# An antibody Fv against the sulfur carrier protein ThiS

A glutamate just beyond the end of a short helix was the most distinctive residue of this site on bacterial ThiS, with both chains of the starting antibody Fv converging on it. The effects described here, like the structures, came from prediction and were never confirmed by experiment.

Target sequence: MKIKLNGSEIEVSENISVLELMRMKEFDPGKYVAIVNDDVVPRSKISEITLKKGDEVEIITMMGGG

Starting Fv: VH: QVQLVQSGAEVKKPGSSVKVSCKASGYTFDDYSINWVRQAPGQGLEWIGQIIIAYGTTNYNAKFQGRVTITVDKSTTTAYMELSSLRSEDTAVYFCAGLVHESPTTLKNYWGQGTTVTVSS VL: DIQMTQSPSSLSASVGDRVTITCKASQDIINDLAWYQQKPGKAPKFLIYYASNLAWGVPDRFSGSGSGTDFTLTISSLQPEDFATYFCQQLFTTPRTFGQGTKLEIK

The two are predicted to dock like this:
């Protein structure tokens, strides 16, 4: 399925979790936060939240840009 | 500045093992992936595998599955690649390379100097 | 595994020439492509990532373009220090496969 990551379209597995996406792209969850469709995904929930076709994911720094 | 310094050259017999070290200096070792790449004489680059340090996840090229082990010691900021059951075709320069996100959209990449491994009877 | 195919395998050029090297992926990798420069006896040097982003410290005569399966490295005005072997690498999936390399020689 297709989703957007940081403004670029990517192809991922159906029902990929936010954790799996971050691991695949090698984003350290201690430094980076995922925003899915403008909603912040808490670090405690990244393994539970799965993505859907057409979702927009933004990766940001935990410290709010530096 | 990040530096990767690898262990010295090795001469090995077929059937033996080699363990190459890759010591990182600089900050933020834990958010790197350490990738191992080899280059046989006069040949191109071949990806062996990686460890994604923040996750503790290893990924191996299926060609080396069962013969390669990649580990890290966070206390010494050192990564290791061990290749077993060595053959003459394993003769190559072995590189470690660190890859890290500097920001959500930028990458930094650093290479060790290479370790020559010669496998001969 | 994703196969990466570079063209040409080698080329000869003169200082000041515009040089183009291509890389083709066996499947769609979107923009998850890096370019490296390697001189004899040295480790590869990171040039470009995400198909078009210059790595830190890389001269702006280097540029990358493309998406999907077809990618291009361009050197706009070749300098003496640019004679090297160039590799592409996909970072889309594991194994992180390299192209076979393109050797750029002085004419």
């Amino acid at each position: 399925m297709k989703i957007k990551l940081n403004g670029s379209e990517i192809e991922v597995s159906e029902n990929i979790s936010v954790l799996e996406l971050m691991r695949m792209k090698e984003f350290d969850p201690g430094k980076y936060v995922a925003i899915v469709n403008d909603d912040v995904v808490p670090r405690s929930k990244i393994s539970e939240i799965t993505l859907k076709k057409g979702d927009e994911v933004e990766i940001i720094t935990m410290m709010g840009g530096g | 500045q990040v530096q990767l310094v690898q262990s010295g050259a090795e001469v090995k017999k077929p059937g033996s093992s080699v363990k190459v070290s890759c010591k990182a200096s600089g900050y933020t070792f834990d958010d790197y992936s350490i990738n191992w790449v080899r280059q046989a004489p006069g040949q191109g680059l071949e990806w062996i595998g990686q460890i994604i340090i923040a996750y503790g996840t290893t990924n191996y090229n299926a060609k080396f599955q069962g013969r390669v082990t990649i580990t890290v010691d966070k206390s010494t900021t050192t990564a290791y690649m061990e290749l077993s059951s060595l053959r003459s075709e394993d003769t190559a320069v072995y590189f470690c390379a660190g890859l890290v996100h500097e920001s959500p959209t930028t990458l930094k990449n650093y290479w060790g100097q290479g370790t020559t491994v010669t496998v001969s009877s | 595994d994703i196969q990466m195919t570079q063209s040409p395998s080698s080329l000869s050029a003169s200082v000041g020439d515009r040089v183009t090297i291509t890389c083709k992926a066996s499947q769609d990798i979107i923009n998850d492509l890096a370019w490296y420069q390697q001189k004899p006896g040295k480790a590869p040097k990171f040039l470009i990532y995400y198909a078009s982003n210059l790595a830190w410290g890389v001269p702006d005569r280097f540029s990358g373009s493309g998406s999907g399966t077809d990618f291009t490295l361009t050197i706009s005005s070749l300098q003496p220090e640019d004679f090297a072997t160039y590799f592409c690498q996909q970072l889309f999936t594991t194994p992180r496969t390299f192209g076979q390399g393109t050797k750029l020689e002085i004419k």

Numbering is sequential along each chain. H: and L: mark the heavy and light chains, and residues without a prefix belong to ThiS.

That glutamate, Glu26, formed a salt bridge with L:Arg96, hydrogen-bonded to H:Ser33 and H:Gln50, and packed against H:Ile52. Its neighbor Lys25 paired with L:Asp32. CDR-H2 covered the helix and following loop, CDR-H3 reached the strand residues Tyr32, Ile59 and Ile60, and CDR-L1 lay against Glu9 and Ile10. This design was the first lead, and each mutant was made from the current lead and compared with it.

## 1. L:R96Q

As a result of L:R96Q, much predicted affinity was lost. The CDR-L3 arginine had supplied the countercharge to Glu26, and with glutamine there the Fv could not be placed confidently. Glutamine can donate hydrogen bonds but is shorter and neutral, so it probably compensated poorly for enclosing a carboxylate.

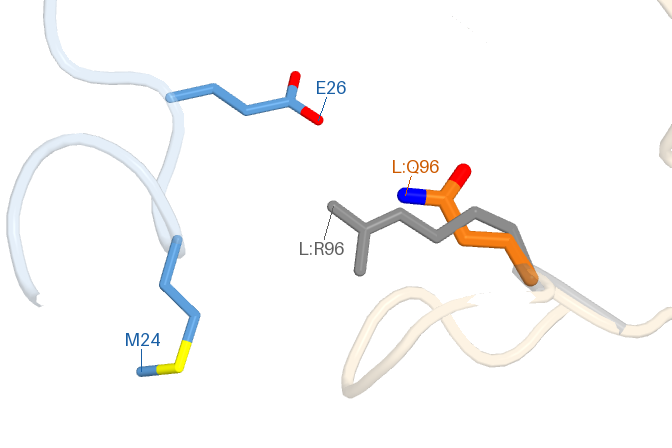
L:R96Q laid onto the earlier pose near Met24 and Glu26, with the old side chain gray, the new one orange and target residues blue. In every panel, a dashed line is a polar contact in that particular model; some don't hold up in repeat predictions, and the text doesn't count them.

## 2. L:D32S and L:F92Y

Predicted binding after L:D32S and L:F92Y was far worse than that of the current lead, and no reliable pose emerged. L:Asp32 in CDR-L1 had been paired with Lys25, whereas L:Phe92 in CDR-L3 only grazed Glu11. The missing salt bridge was the likelier cause, although this mutant could not separate the two substitutions.

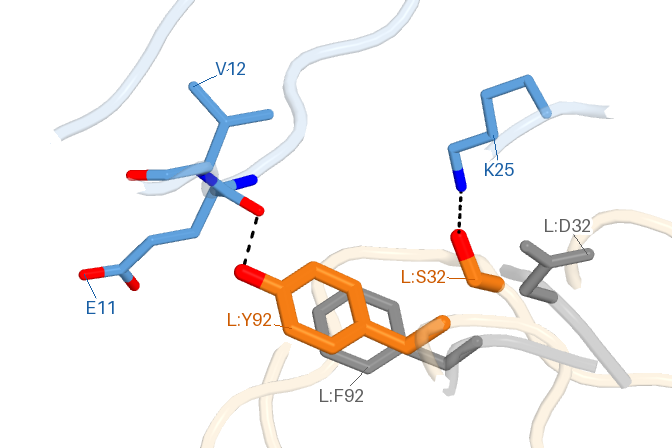
L:D32S and L:F92Y, shown with Glu11, Val12 and Lys25.

## 3. H:T57I

Where H:T57I was made, modelled affinity slipped. The CDR-H2 threonine had packed against Arg23 on the helix. With isoleucine the Fv adopted a different pose, in which this residue merely brushed Phe27 and Tyr32. Replacing a hydroxyl with more hydrocarbon may have been a poor match for the arginine, but the rearrangement made a local explanation uncertain.

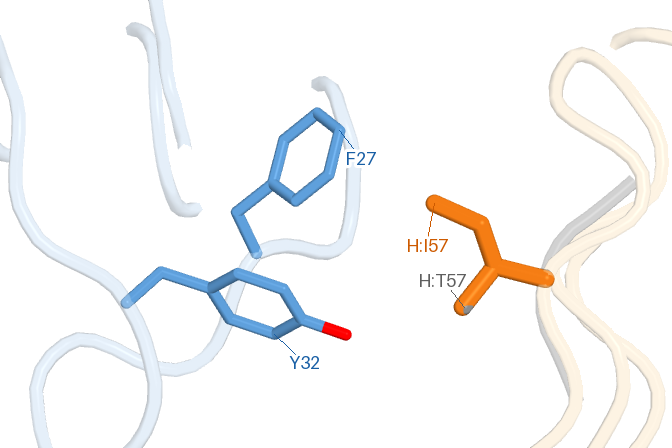
H:T57I near Phe27 and Tyr32, with the old binder laid onto the new pose.

## 4. H:H101E and H:S103D

The model estimated that H:H101E with H:S103D greatly diminished binding. In CDR-H3, H:His101 had packed on Phe27 and Tyr32, hydrogen-bonded to the Lys25 backbone and used its own backbone to bond with Tyr32. H:Ser103 had lightly touched the same aromatics. The mutant had no dependable pose, plausibly because it exchanged a well-fitted ring for acidic groups beside an aromatic patch, though neither substitution was tested alone.

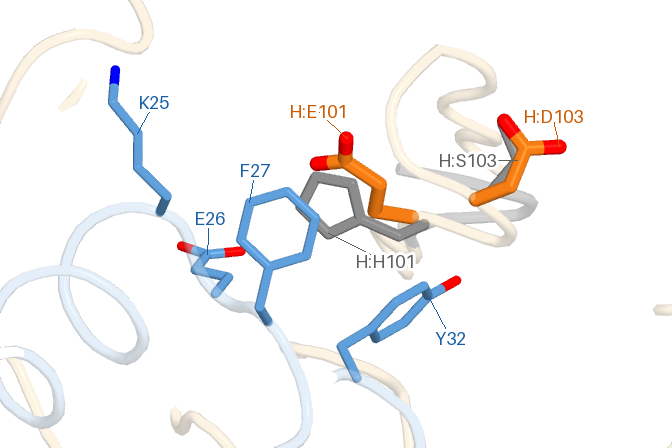
H:H101E and H:S103D laid onto the earlier pose, with Lys25, Glu26, Phe27 and Tyr32.

## 5. H:Y55W

H:Y55W cost the Fv predicted affinity. The CDR-H2 tyrosine had packed among Leu19, Arg23, Phe27 and Pro29, hydrogen-bonding to the backbone of Arg23 and Phe27. Tryptophan reached Met22 and kept the bond to Phe27, but gave up the packing on Phe27 and the bond to Arg23. Elsewhere, H:Thr57 left Arg23 and H:Thr105 met Asn6. The larger ring apparently could not reproduce the way tyrosine combined packing with backbone recognition.

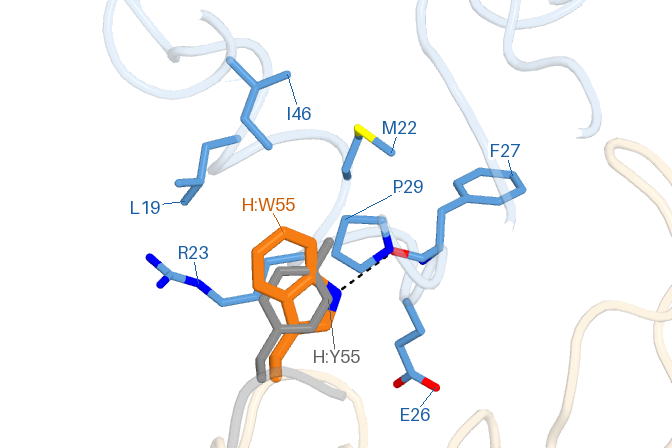
H:Y55W among Leu19, Met22, Arg23, Phe27 and Pro29.

## 6. H:T57Q and H:T105Y

With H:T57Q and H:T105Y, computed binding fell far below that of the current lead. Glutamine still packed on Arg23, and the tyrosine gave CDR-H3 a contact with Asn6 where threonine had made no steady one. H:Asp31, however, stopped packing on Asp28. These modest shifts did not explain so large a drop, or show which substitution caused it.

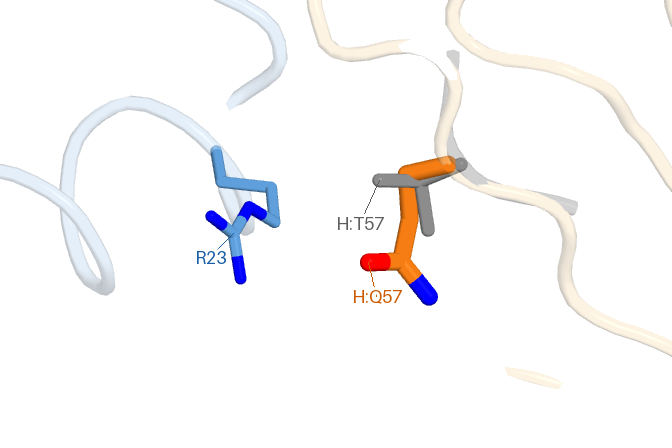
H:T57Q beside Arg23.

## 7. L:N31R

When L:N31R was introduced, predicted affinity was essentially preserved. The CDR-L1 asparagine had only skimmed Ser8, and arginine found no lasting partner. This position seemed to lie at the rim, where a long charged side chain could remain in solvent. The lead stayed unchanged.

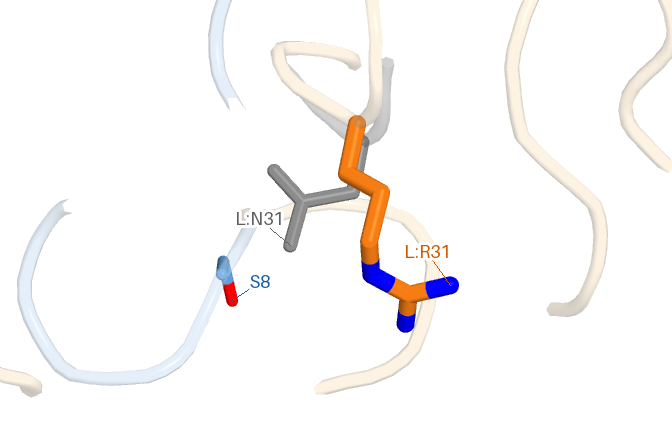
L:N31R near Ser8.

## 8. L:D32N

L:D32N was estimated to weaken binding severely, and the complex had no trustworthy pose. Asparagine is nearly the same shape as aspartate but cannot form the salt bridge to Lys25. This pointed to the charge itself as the requirement, and suggested that losing it could also have accounted for the earlier mutant containing L:D32S.

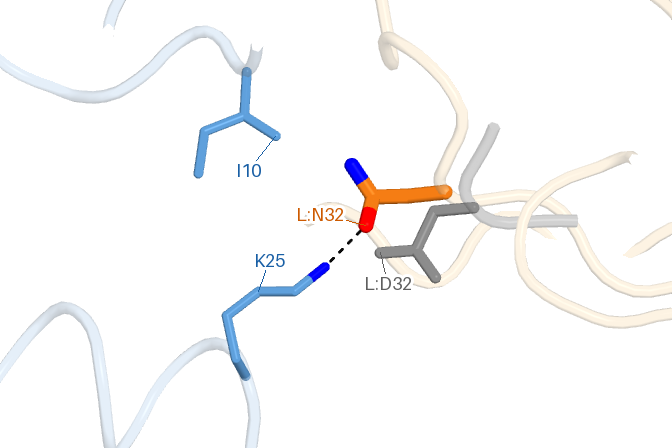
L:D32N with Ile10 and Lys25.

## 9. H:Y55H

A large amount of predicted affinity was lost through H:Y55H, and the model settled on no clear pose. Histidine is smaller and more polar than tyrosine, and probably could not both fill the space by Leu19 and Pro29 and reach the backbone of Arg23 and Phe27. Taken with tryptophan, it implied that an aromatic ring alone was insufficient without the right length and donor geometry.

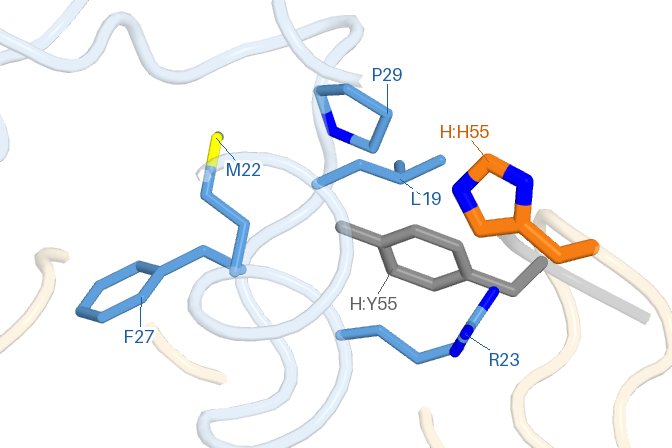
H:Y55H laid onto the earlier pose, with Leu19, Met22, Arg23, Phe27 and Pro29.

## 10. L:R96F

Modelled binding after L:R96F was much poorer than that of the current lead, with no convincing placement of the Fv. Phenylalanine offered bulk but nothing to replace the salt bridge to Glu26. Since neither a polar nor a hydrophobic neutral residue had served, positive charge was the most likely need here.

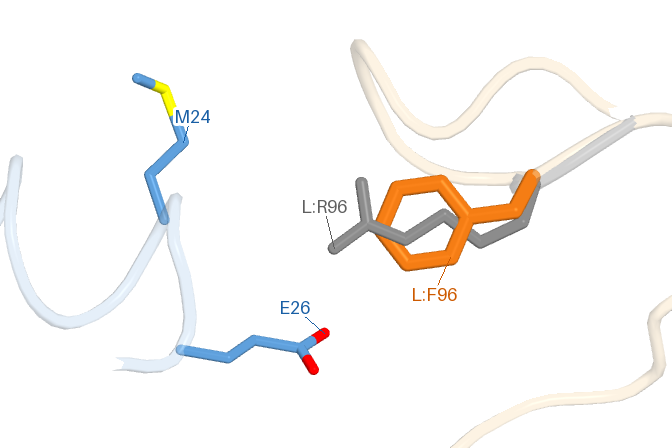
L:R96F laid onto the earlier pose near Met24 and Glu26.

## 11. H:S33Y and H:Q50Y

With H:S33Y and H:Q50Y in place, expected affinity dropped steeply and the pose became uncertain. The serine in CDR-H1 and the glutamine in CDR-H2 had both hydrogen-bonded to Glu26. Tyrosine is also a donor, but its hydroxyl sits at the end of a long, rigid ring. Together the rings probably crowded the space that received the glutamate.

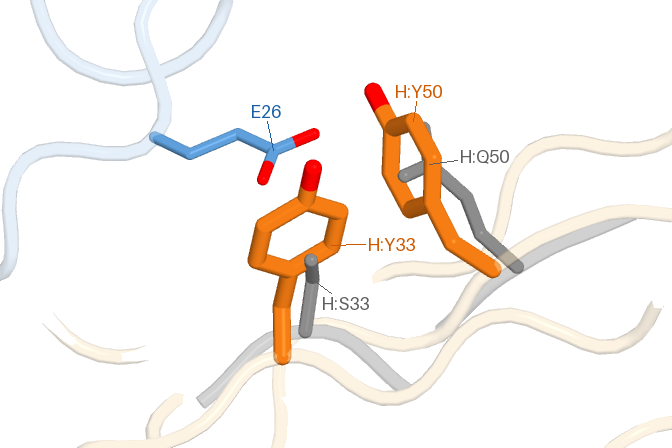
H:S33Y and H:Q50Y laid onto the earlier pose around Glu26.

## 12. H:L99M and L:I30Y

The model estimated that H:L99M with L:I30Y boosted binding. In CDR-H3, methionine only grazed Glu26, as leucine had. In CDR-L1, isoleucine had packed on Glu9 and Ile10, whereas tyrosine packed on Ile10 and Glu11 and hydrogen-bonded to Glu11. A ring tipped with a hydroxyl suits a strand mixing hydrophobic and acidic side chains, so the tyrosine was a plausible source of the gain, though it was never isolated. Both substitutions were carried forward in the new lead.

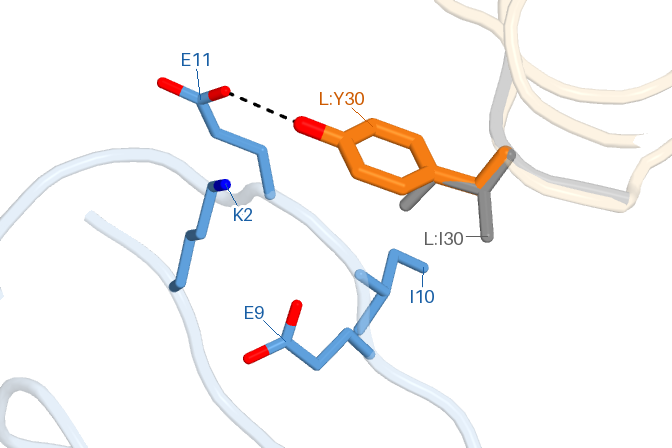
L:I30Y with Lys2, Glu9, Ile10 and Glu11.

## 13. H:I52V

As a result of H:I52V, predicted affinity was sharply reduced, leaving no well-defined pose. The CDR-H2 isoleucine had packed against Glu26, and valine is just one carbon smaller. The size of the effect suggested a snug fit, in which isoleucine helped hold the glutamate against its polar partners.

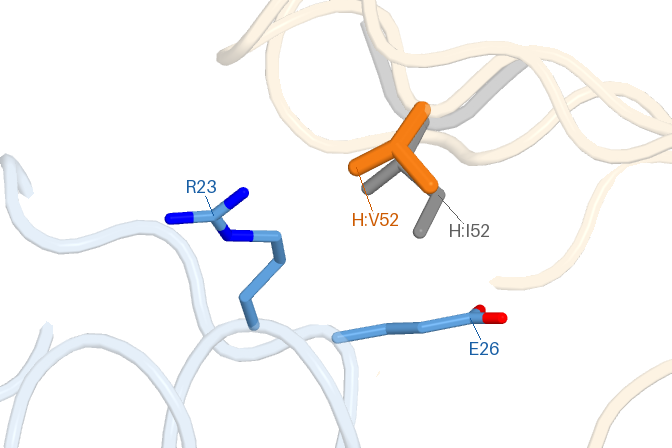
H:I52V laid onto the earlier pose, with Arg23 and Glu26.

## 14. L:F92R

Computed binding after L:F92R was far weaker than that of the current lead. Phenylalanine had made only a glancing contact with Glu11, and although arginine could in principle pair with that acid, no reliable pose formed. The contacts did not explain this. The ring may have supported the light-chain loops, which also left open some contribution from L:F92Y in the second mutant.

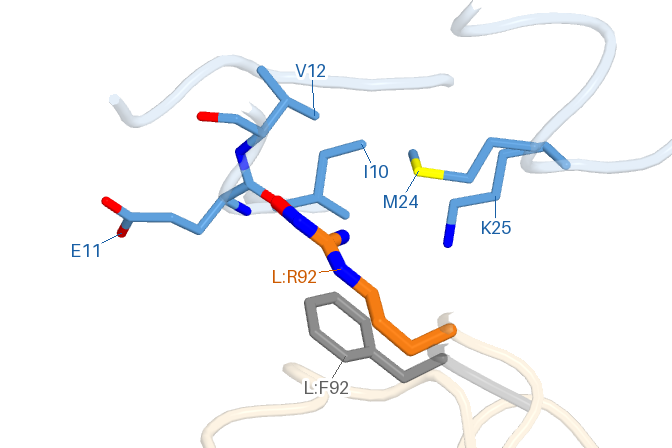
L:F92R with Ile10, Glu11, Val12, Met24 and Lys25.

## 15. H:Q50L and H:A54L

Where H:Q50L and H:A54L were combined, modelled affinity plunged. H:Gln50 had hydrogen-bonded to Glu26, and H:Ala54, also in CDR-H2, had packed on Asp28. The Fv moved to another pose in which neither leucine held a steady contact with ThiS. Removing a donor and adding hydrophobic bulk beside an acid could each have contributed.

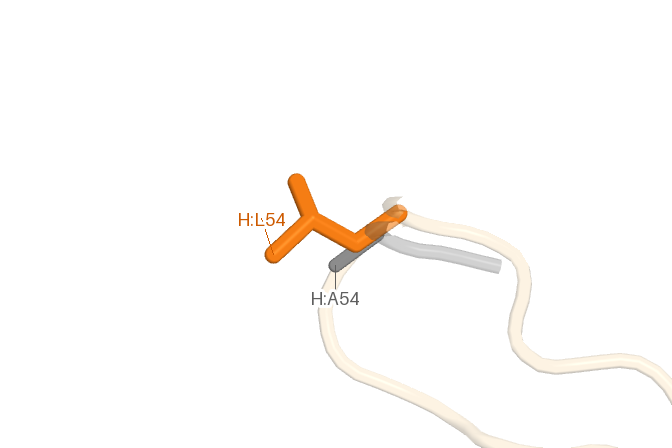
H:A54L, with the old binder laid onto the new pose and no target residue close enough to draw.

## 16. H:I52R

H:I52R was predicted to diminish binding greatly, and the Fv could not be positioned with confidence. Arginine might have offered Glu26 another countercharge, but it replaced the compact branched side chain that had packed there. Along with valine, it suggested that this position needed a closely matched hydrophobic shape.

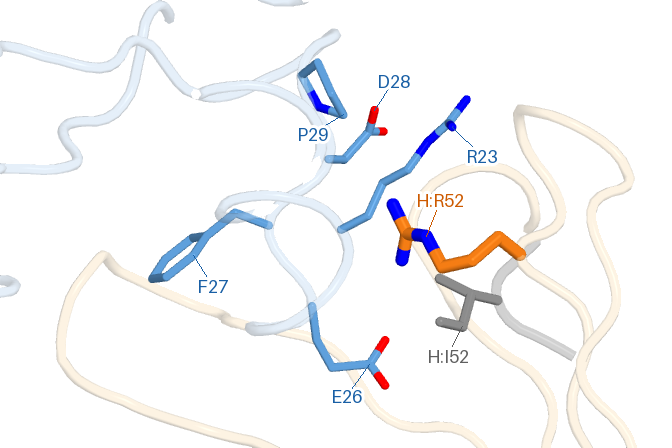
H:I52R with Arg23, Glu26, Phe27, Asp28 and Pro29.

## 17. H:D31S

Through H:D31S, the Fv gained predicted affinity. The CDR-H1 aspartate had packed on Asp28 and Lys31 and formed a salt bridge with the lysine, but its charge lay close to that of Asp28. Serine gave up Lys31, kept the packing on Asp28 and added a hydrogen bond to it. Turning repulsion into a hydrogen bond apparently outweighed the lost ion pair, and the substitution was kept.

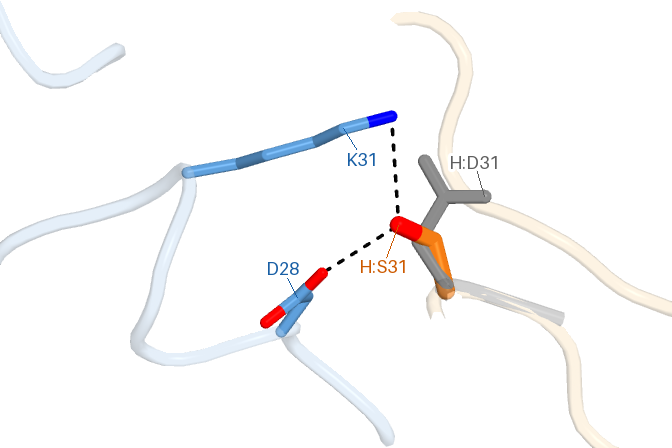
H:D31S beside the target's Asp28 and Lys31.

## The final design

The best design carried H:D31S, H:L99M and L:I30Y. It was predicted to bind better than the starting Fv, with moderate confidence in the interface.

Final Fv: VH: QVQLVQSGAEVKKPGSSVKVSCKASGYTFDSYSINWVRQAPGQGLEWIGQIIIAYGTTNYNAKFQGRVTITVDKSTTTAYMELSSLRSEDTAVYFCAGMVHESPTTLKNYWGQGTTVTVSS VL: DIQMTQSPSSLSASVGDRVTITCKASQDIYNDLAWYQQKPGKAPKFLIYYASNLAWGVPDRFSGSGSGTDFTLTISSLQPEDFATYFCQQLFTTPRTFGQGTKLEIK

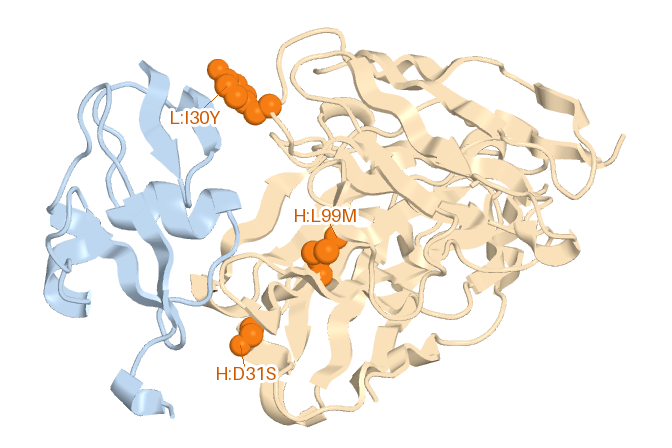
The final complex, with ThiS pale blue, the Fv pale orange and side chains that differ from the start as orange spheres.

## What ThiS wants from a binder

The predictions favored complementary charges for the adjacent Lys25 and Glu26, supplied by L:Asp32 and L:Arg96. Around Glu26 they favored modestly sized donors at H:33 and H:50 and the close packing of H:Ile52. H:Tyr55 best matched the junction of helix and loop, where it both packed and bonded to backbone, with H:Thr57 alongside on Arg23. H:His101 covered Phe27 and Tyr32, while H:Pro104, never varied, packed on Tyr32, Ile59 and Ile60.

The predicted gains came at the edges of this core, from a small neutral donor at H:31 facing Asp28 and from L:Tyr30 reaching Glu11, the latter tested only together with H:Met99.

The models argued against neutralizing either central salt bridge, resizing H:Ile52 or H:Tyr55, crowding Glu26, and placing acids beside Asp28 or the aromatic patch. Light contact was no guarantee that a position was free to change, since arginine was tolerated at L:31 but strongly disfavored at L:92.